The target was a bacterial L,D-transpeptidase (L,D-TPase) catalytic domain-containing protein: MRSQKNRKIQKHYLMWTYLFIGISILPMCKQNTSHLYHVALTSTVDSIVVYKSKREMHVFNNHHLLKIYRIALGSNPVGKKQFQGDMKTPEGKYSINSKNPQSAYYLNLGISYPNESDKAIAKKNGKSAGGDIKIHGLPNGSGALGKAHLLSDWTHGCIAVTNEEIKELYEFVPIGTSIHLYP

The starting design was a minibinder of 91 residues: MLKVKTYKYEKEKENEDGSITKVKVKLTEIEDEDTGKVKFKAEMKVKVKNGDREYSSKFKLVLEAKDKDLIKAAKKFMNKLMEAYLEGESE

This is the structural model for those sequences.
């Protein structure tokens, strides 16, 4: 879903903090991957995995995890997208099928939503499955917001990262790269 | 020495498919003039009604910073989000 602002924020008062259930008293709960939130990519990406519940996007080359991006999702983020306008981010297997340097959100990579399962679900709801699901940056002119954009899920179903992050992804992710979105 | 600005906006649009999008925005800036620190609070409520179906969502952004470029970017961000909901843009 698209937004126009007259300067307001969406609020979902439980979704971002209540999932922290685990007790971090065990040393083995620490991730050896903490540096992967800050590294620069130096290799082509051949696979992408999104964990929607974690708000993380993991990128790989030859089964090696290269980097983890923190992401924002559609403003109605729980559950897979059912139809156009539901503000949900898809779940399932897709590919990167386009790159667009002229985006209202800086740069984007297109995701091959909808697949046949998505179309069937939307048809059961009497609706279009929609399309135009992207990985993209921030609205043009707002790039200095940086990672503060992560305070809420704000897209219409797309995956959002910072402008610096989408520029990096644009360089290193070829068309055809697989992307798998999990709950 | 606290300078408070509050802006409230409400807009409604009928979309091409007959659905109606209503957006309500409240922005609050609280500037401590002695320190230059600004607390920026933004809330946007969006309702889209299409026949018997309705989607509602709230978006909230709360920042505190001395960096005026960050606050300016946050305002631009909120404006662009509101425009996207009311224009019905896809991208």
């Amino acid at each position: 879903m698209r937004s126009q602002k007259n300067r307001k924020i969406q609020k979902h008062y439980l979704m971002w903090t209540y999932l922290f259930i685990g007790i971090s008293i065990l040393p083995m709960c620490k991730q050896n991957t903490s540096h992967l939130y800050h590294v620069a990519l130096t290799s082509t990406v051949d696979s992408i995995v999104v964990y929607k519940s974690k708000r993380e996007m993991h990128v790989f080359n030859n089964h090696h995890l290269l980097k983890i991006y923190r992401i924002a999702l559609g403003s109605n983020p729980v559950g897979k997208k059912q139809f156009q306008g539901d503000m949900k981010t898809p779940e399932g297997k897709y590919s990167i099928n386009s790159k667009n340097p002229q985006s209202a959100y800086y740069l984007n990579l297109g995701i091959s939503y909808p697949n046949e399962s998505d179309k069937a679900i939307a048809k059961k709801n009497g609706k279009s499955a929609g399309g135009d699901i992207k990985i993209h940056g921030l609205p043009n002119g707002s790039g200095a917001l940086g990672k503060a954009h992560l305070l809420s899920d704000w897209t219409h179903g797309c995956i959002a990262v910072t402008n610096e992050e989408i520029k990096e992804l644009y360089e290193f992710v070829p068309i055809g790269t697989s992307i798998h979105l999990y709950p | 020495m606290l300078k408070v600005k509050t802006y409230k906006y409400e807009k409604e649009k009928e979309n091409e498919d007959g659905s109606i999008t209503k957006v309500k925005v409240k922005l609050t800036e609280i500037e401590d003039e002695d320190t230059g620190k600004v607390k920026f609070k933004a809330e946007m409520k969006v309702k889209v009604k299409n026949g018997d179906r309705e989607y509602s969502s709230k978006f909230k952004l709360v920042l505190e910073a001395k960096d005026k470029d960050l606050i300016k970017a946050a305002k631009k961000f909120m404006n662009k989000l509101m425009e996207a909901y009311l224009e019905g843009e896809s991208e």

The site consisted mostly of target loops, including S75, M87, P139 to S142 and S152 to H156, beside a helical stretch from A144 to L151. The binder met it with its fourth strand (Y55, F59, K60, L61), its helix (L70, A73, K76, F77, K80, L81, Y85) and its tail (S90, E91). Nothing was tested at the bench, so every structure and binding effect here is a computed prediction.

## Mutant 1: K60M, Y85V, S90H, E91D

Predicted binding for this mutant was far weaker than for the starting design. The binder's Y85 had hydrogen bonded to target S75 and rested against M87 and H156, whereas the shorter valine only grazed H156. Position 60 lost its backbone hydrogen bond to target S152. As the binder shifted, position 90 moved from target D132 to H156, and position 91 from Y105 to H136. The lost hydrogen bonds plausibly mattered, but no substitution was isolated.

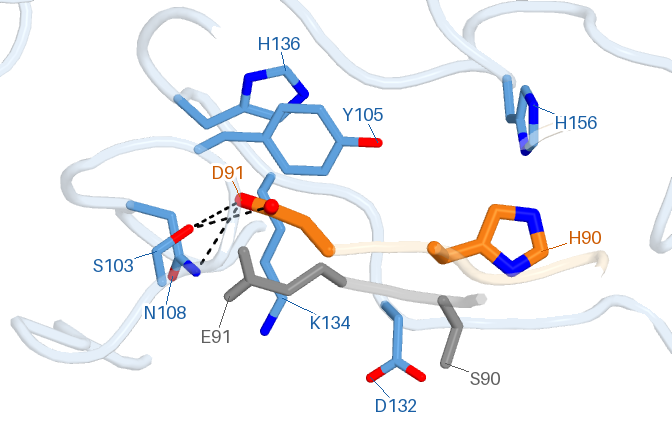
E91D and S90H near target Y105, D132, H136 and H156, with old side chains in gray, new ones in orange and target residues in blue. These views use one predicted model apiece and draw its polar contacts as dashes; the text goes by what most predictions agree on, which may be fewer bonds.

## Mutant 2: L27Y, M44F, F77Q, A84W

Expected binding dropped steeply, and the binder could not be placed reliably on the target. Its F77 had nestled among target P139, S142, L145, H149 and W154, a largely nonpolar patch poorly suited to glutamine. That made F77Q a natural suspect, although A84W added bulk near target Y105 and H156, and the new aromatics at 27 and 44, away from the interface, could have disturbed the fold.

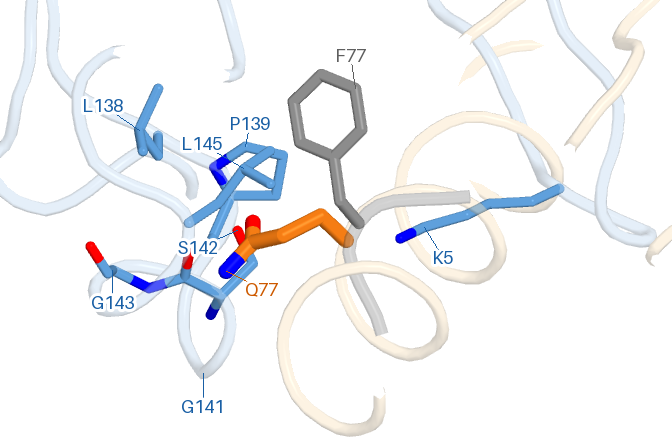
F77Q, laid onto the earlier pose, near target P139, S142 and L145.

## Mutant 3: Y9K, M44Q, N79K, E91Q

This mutant was predicted to bind less avidly than the starting design. The binder adopted a different pose, in which Q44 hydrogen bonded to target H156 and Q91 lay against that histidine instead of Y105. Positions 9 and 79 stayed clear of the target. The new hydrogen bond apparently did not compensate for the rearrangement.

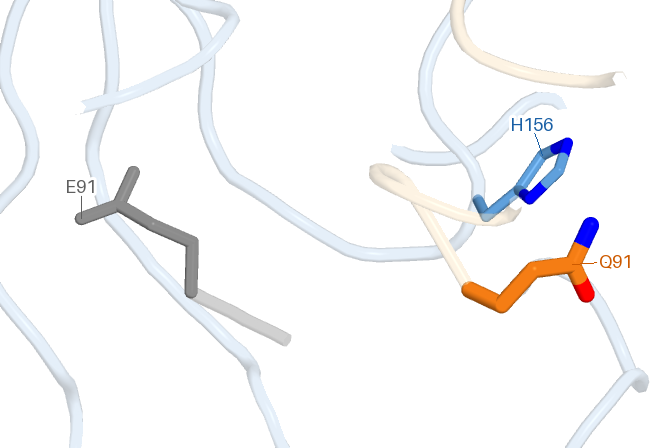
E91Q beside target H156, with the old binder laid onto the new pose.

## Mutant 4: L63M

Computed binding strength was lower with L63M. On the binder's fourth strand, leucine had only brushed target L145 and A148. The longer methionine reached L145 properly, but the pose shifted, separating binder Y55 from target N76 and binder K76 from S142. The local gain seemed to cost contacts elsewhere.

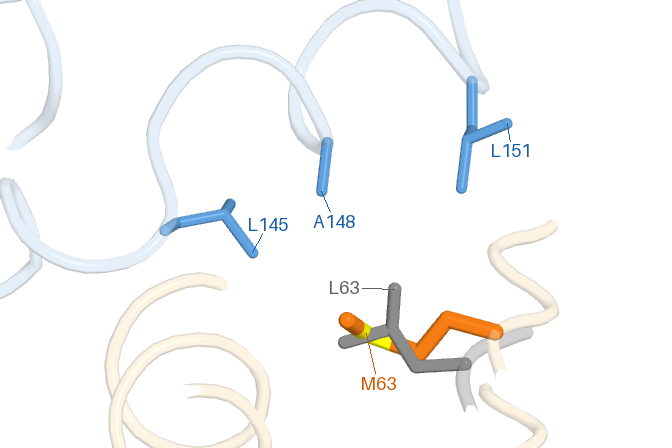
L63M beside target L145, A148 and L151.

## Mutant 5: E87N

Predicted binding stayed about level. Neither side chain at this helix position engaged the target consistently. With a shift in pose, binder S57 gained a hydrogen bond to target S75, while binder K76 left S142 and F77 left H149. These changes may have offset each other, and the starting design was retained.

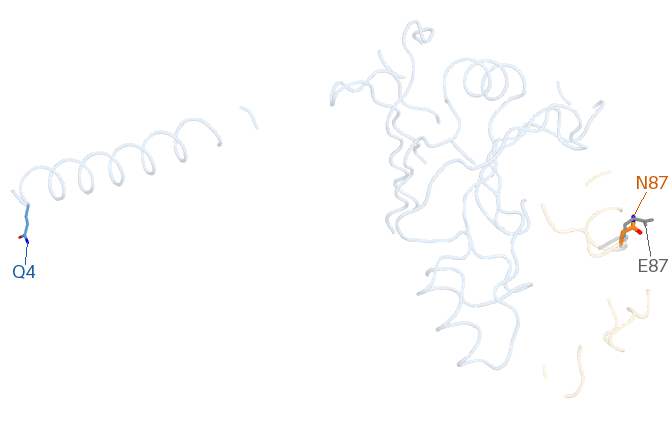
E87N with target Q4.

## Mutant 6: A42L, K58R, K80Q, A84V

This mutant was expected to bind much less avidly than the starting design. Binder positions 42 and 58 made no lasting contact, and Q80 leaned on target P139 as lysine had. V84 pressed against target Y105, which alanine had only skimmed. The binder moved, its Y85 gaining a hydrogen bond to the W154 backbone and its Y55 losing the one to S75. Extra bulk at 84 was one possible cause.

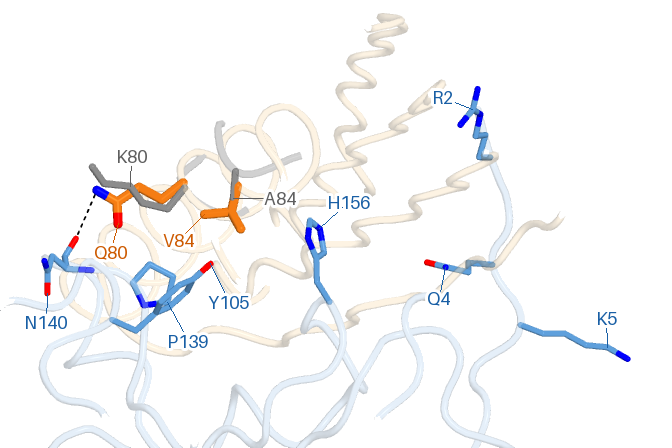
A84V and K80Q near target Y105, P139, N140 and H156.

## Mutant 7: L27E

Modelled binding strength was about the same as for the starting design, which was kept. This position on the binder's second strand had no regular target contact with either residue. The pose shifted, but a negative charge here appeared to be tolerated.

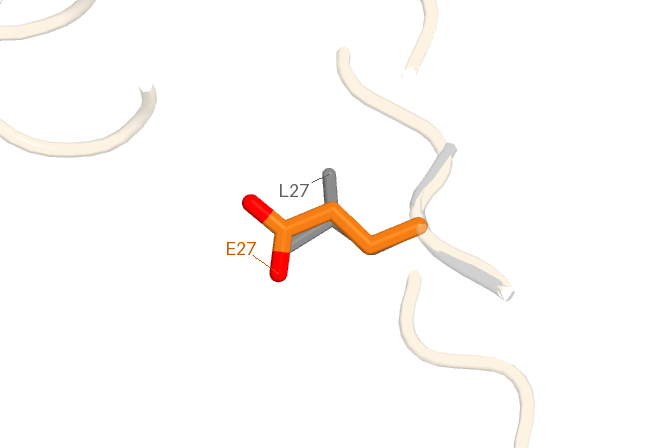
L27E, with the old binder laid onto the new pose and no target residue close enough to draw.

## Mutant 8: A84N

Predicted binding went down with A84N. The asparagine hydrogen bonded to the backbone of target A104 and contacted Y105, and binder Y85 bonded to the W154 backbone. However, binder Y55 lost both S75 and N76, and F77 lost H149. Together with the valine and tryptophan mutants, this suggested that the helix sat best with a small residue at 84.

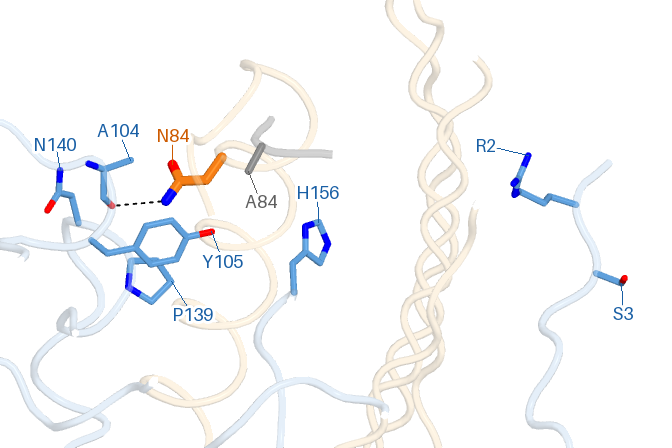
A84N near target A104, Y105 and H156.

## Mutant 9: E10D, D69E, A73V, K80G

This mutant was likely, by prediction, to bind less well than the starting design. In the binder's helix, V73 touched the same target residues as alanine (S142, A144 and L145), G80 gave up most of the contact with P139, and E69 lost a faint touch on A144. D10 stayed off the interface. Binder L70 and K76 also parted from L145 and S142. Valine may have crowded the helix, or glycine may have loosened it.

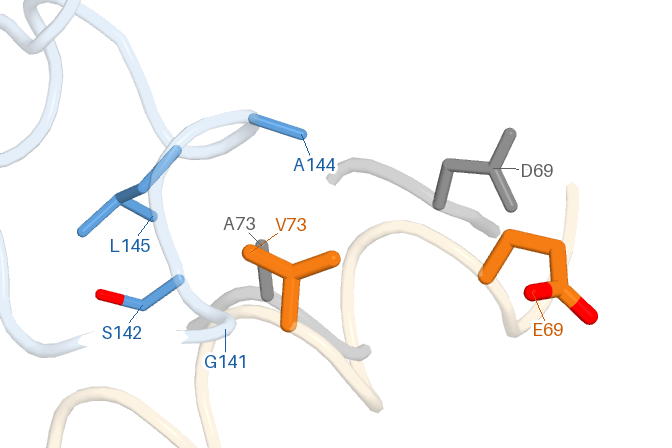
A73V and D69E near target G141, S142, A144 and L145.

## Mutant 10: L86I

Computed binding strength for L86I was level with the starting design, so it was not adopted. The pose shifted, but neither residue at this helix position held a target contact, and swapping similar nonpolar side chains apparently mattered little.

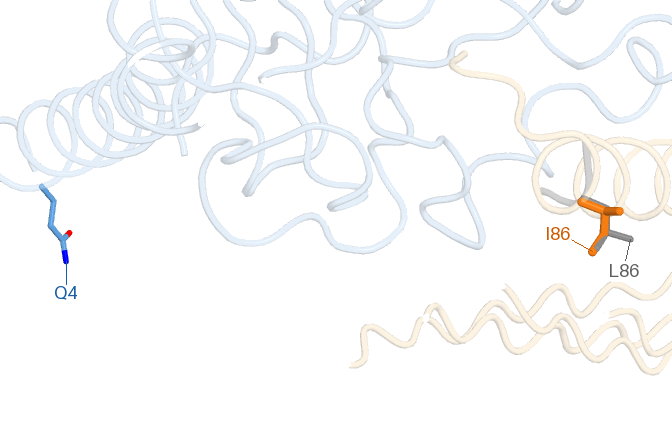
L86I with target Q4.

## Mutant 11: F59Y, K60R, L61F, L63K

Predicted binding fell sharply with these changes to the binder's fourth strand. F61 extended leucine's contact with target L151 to L145 and A148, but Y59 kept only W154, and R60 lacked the backbone hydrogen bond to S152. K63 brought a charge near the nonpolar A148. Farther along, binder Y55 lost S75 and M87. The bulkier strand may have been unable to lie as closely against the target.

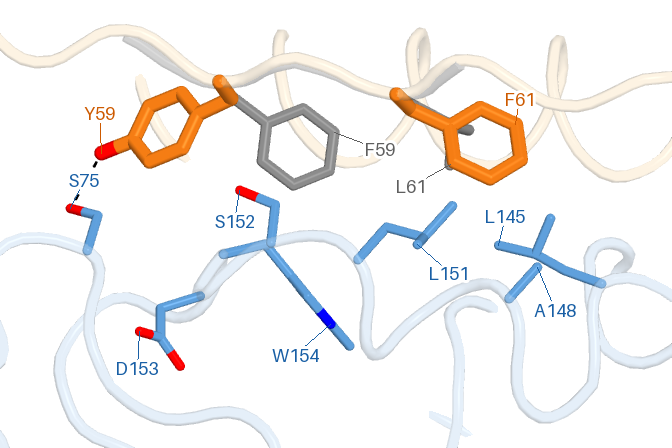
F59Y and L61F near target L145, A148, L151, S152 and W154.

## Mutant 12: L70V

The L70V mutant was predicted to bind more avidly than the starting design, and it became the best design so far. Leucine in the binder's helix had rested on target L145, while valine merely skimmed A144. The binder resettled: its L61 moved from L151 onto L145, V62 took up L151, and F59 traded S152 for S75. Trimming the helix side chain seemed to let the strand fit the target's nonpolar helical face better.

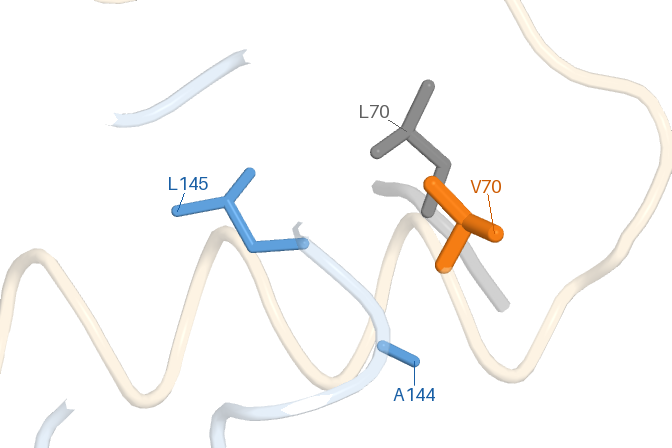
L70V beside target A144 and L145.

## Mutant 13: E91M

Added to L70V, E91M raised the expected binding strength and was carried forward. In the resettled pose, the binder's terminal glutamate had touched target Y105, H136 and C158, with a backbone-to-backbone hydrogen bond to H156. Methionine kept that bond and Y105, and exchanged H136 and C158 for W154, T155 and H156. Binder Y85 also gained hydrogen bonds to the backbones of W154 and T155. A flexible, nonpolar side chain probably suited these aromatic surroundings better than a carboxylate, which is costly to bury.

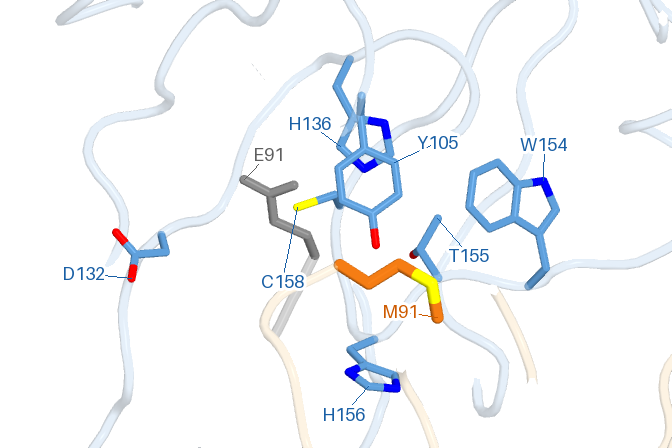
E91M among target Y105, H136, W154, T155, H156 and C158.

## Mutant 14: F77W

Predicted binding went down relative to the best design so far. Tryptophan retained phenylalanine's contacts with target P139, L145 and W154 but lost H149, and neighbouring binder K76 lost S142. The larger ring seemed to fit this patch less neatly.

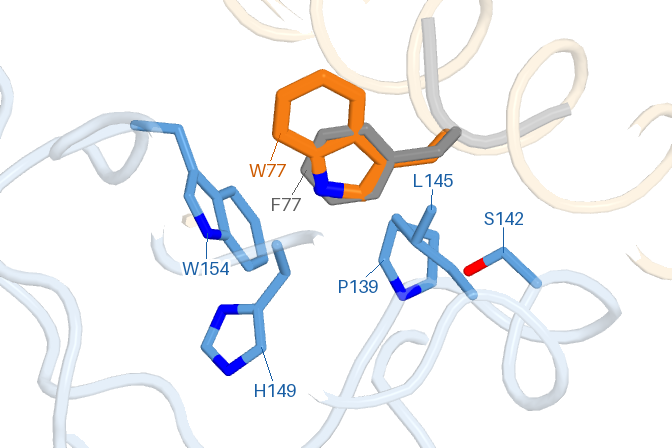
F77W among target P139, S142, L145, H149 and W154.

## Mutant 15: K76N

This mutant was expected to bind about as well as the best design so far, and it was not kept. The lysine in the binder's helix had lain against target G141 and S142. Asparagine kept G141 and hydrogen bonded to S142 and the N140 backbone, while the backbones of binder A73 and F77 also bonded to S142. These bonds may simply have replaced ones to water.

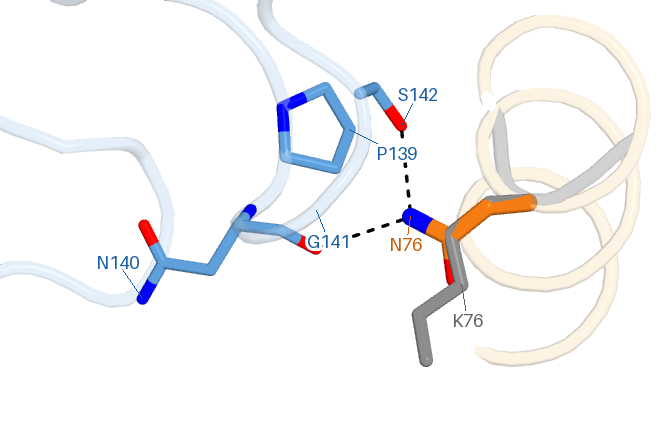
K76N beside the target loop from P139 to S142.

## Mutant 16: Y55V, F59M, L63V, E87N

Modelled binding strength was higher than for the best design so far, and all four substitutions were kept. Binder V55 retained target M87 but gave up N76 and the hydrogen bond to S75, which S57 now supplied. M59 contacted S152 and W154, where phenylalanine had touched S75, D153 and W154, and K60 gained L151. V63 still only brushed L145 and A148, and N87 stayed off the target. Slimmer side chains may have let the strand settle closer, but none could be credited individually, and the S57 bond had also appeared with E87N alone, without a predicted gain.

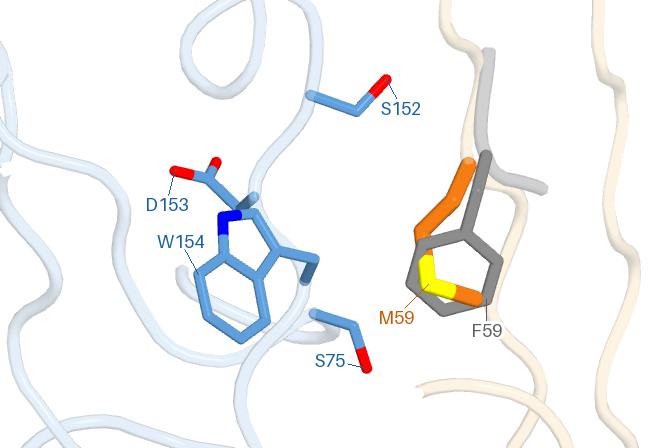
F59M near target S75, S152, D153 and W154.

## The final design

The best design overall carried Y55V, F59M, L63V, L70V, E87N and E91M. It had a confidently modelled interface and was predicted to bind far better than the start: MLKVKTYKYEKEKENEDGSITKVKVKLTEIEDEDTGKVKFKAEMKVKVKNGDREVSSKMKLVVEAKDKDVIKAAKKFMNKLMEAYLNGESM

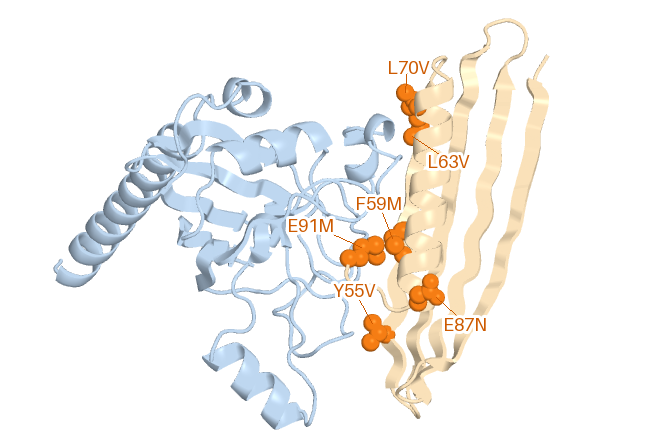
The final complex, with the target in pale blue, the binder in pale orange and the substituted side chains as orange spheres.

## What this target wants

The predictions favored a nonpolar centre, with binder F77 among target P139, L145, H149 and W154, supported by L81 and A73. Along the strand, they favored moderately sized nonpolar residues: V55 on M87, M59 on W154, L61 on L145 and V62 on L151. The clearest individual gains came from a compact valine at 70 and a methionine at 91, against target Y105 and W154 to H156.

The favored polar anchors were binder Y85 and S57 bonding to target S75, Y85 reaching the W154 and T155 backbones, and the backbones of 60 and 91 bonding to S152 and H156. Binder R53 remained near the like-charged target K127, a possible liability that was never probed.

The predictions argued against replacing F77, enlarging A84, putting methionine at 63, or losing a hydrogen bond to S75 without a substitute. Extra contacts at one position did not help when the binder lost its seating elsewhere.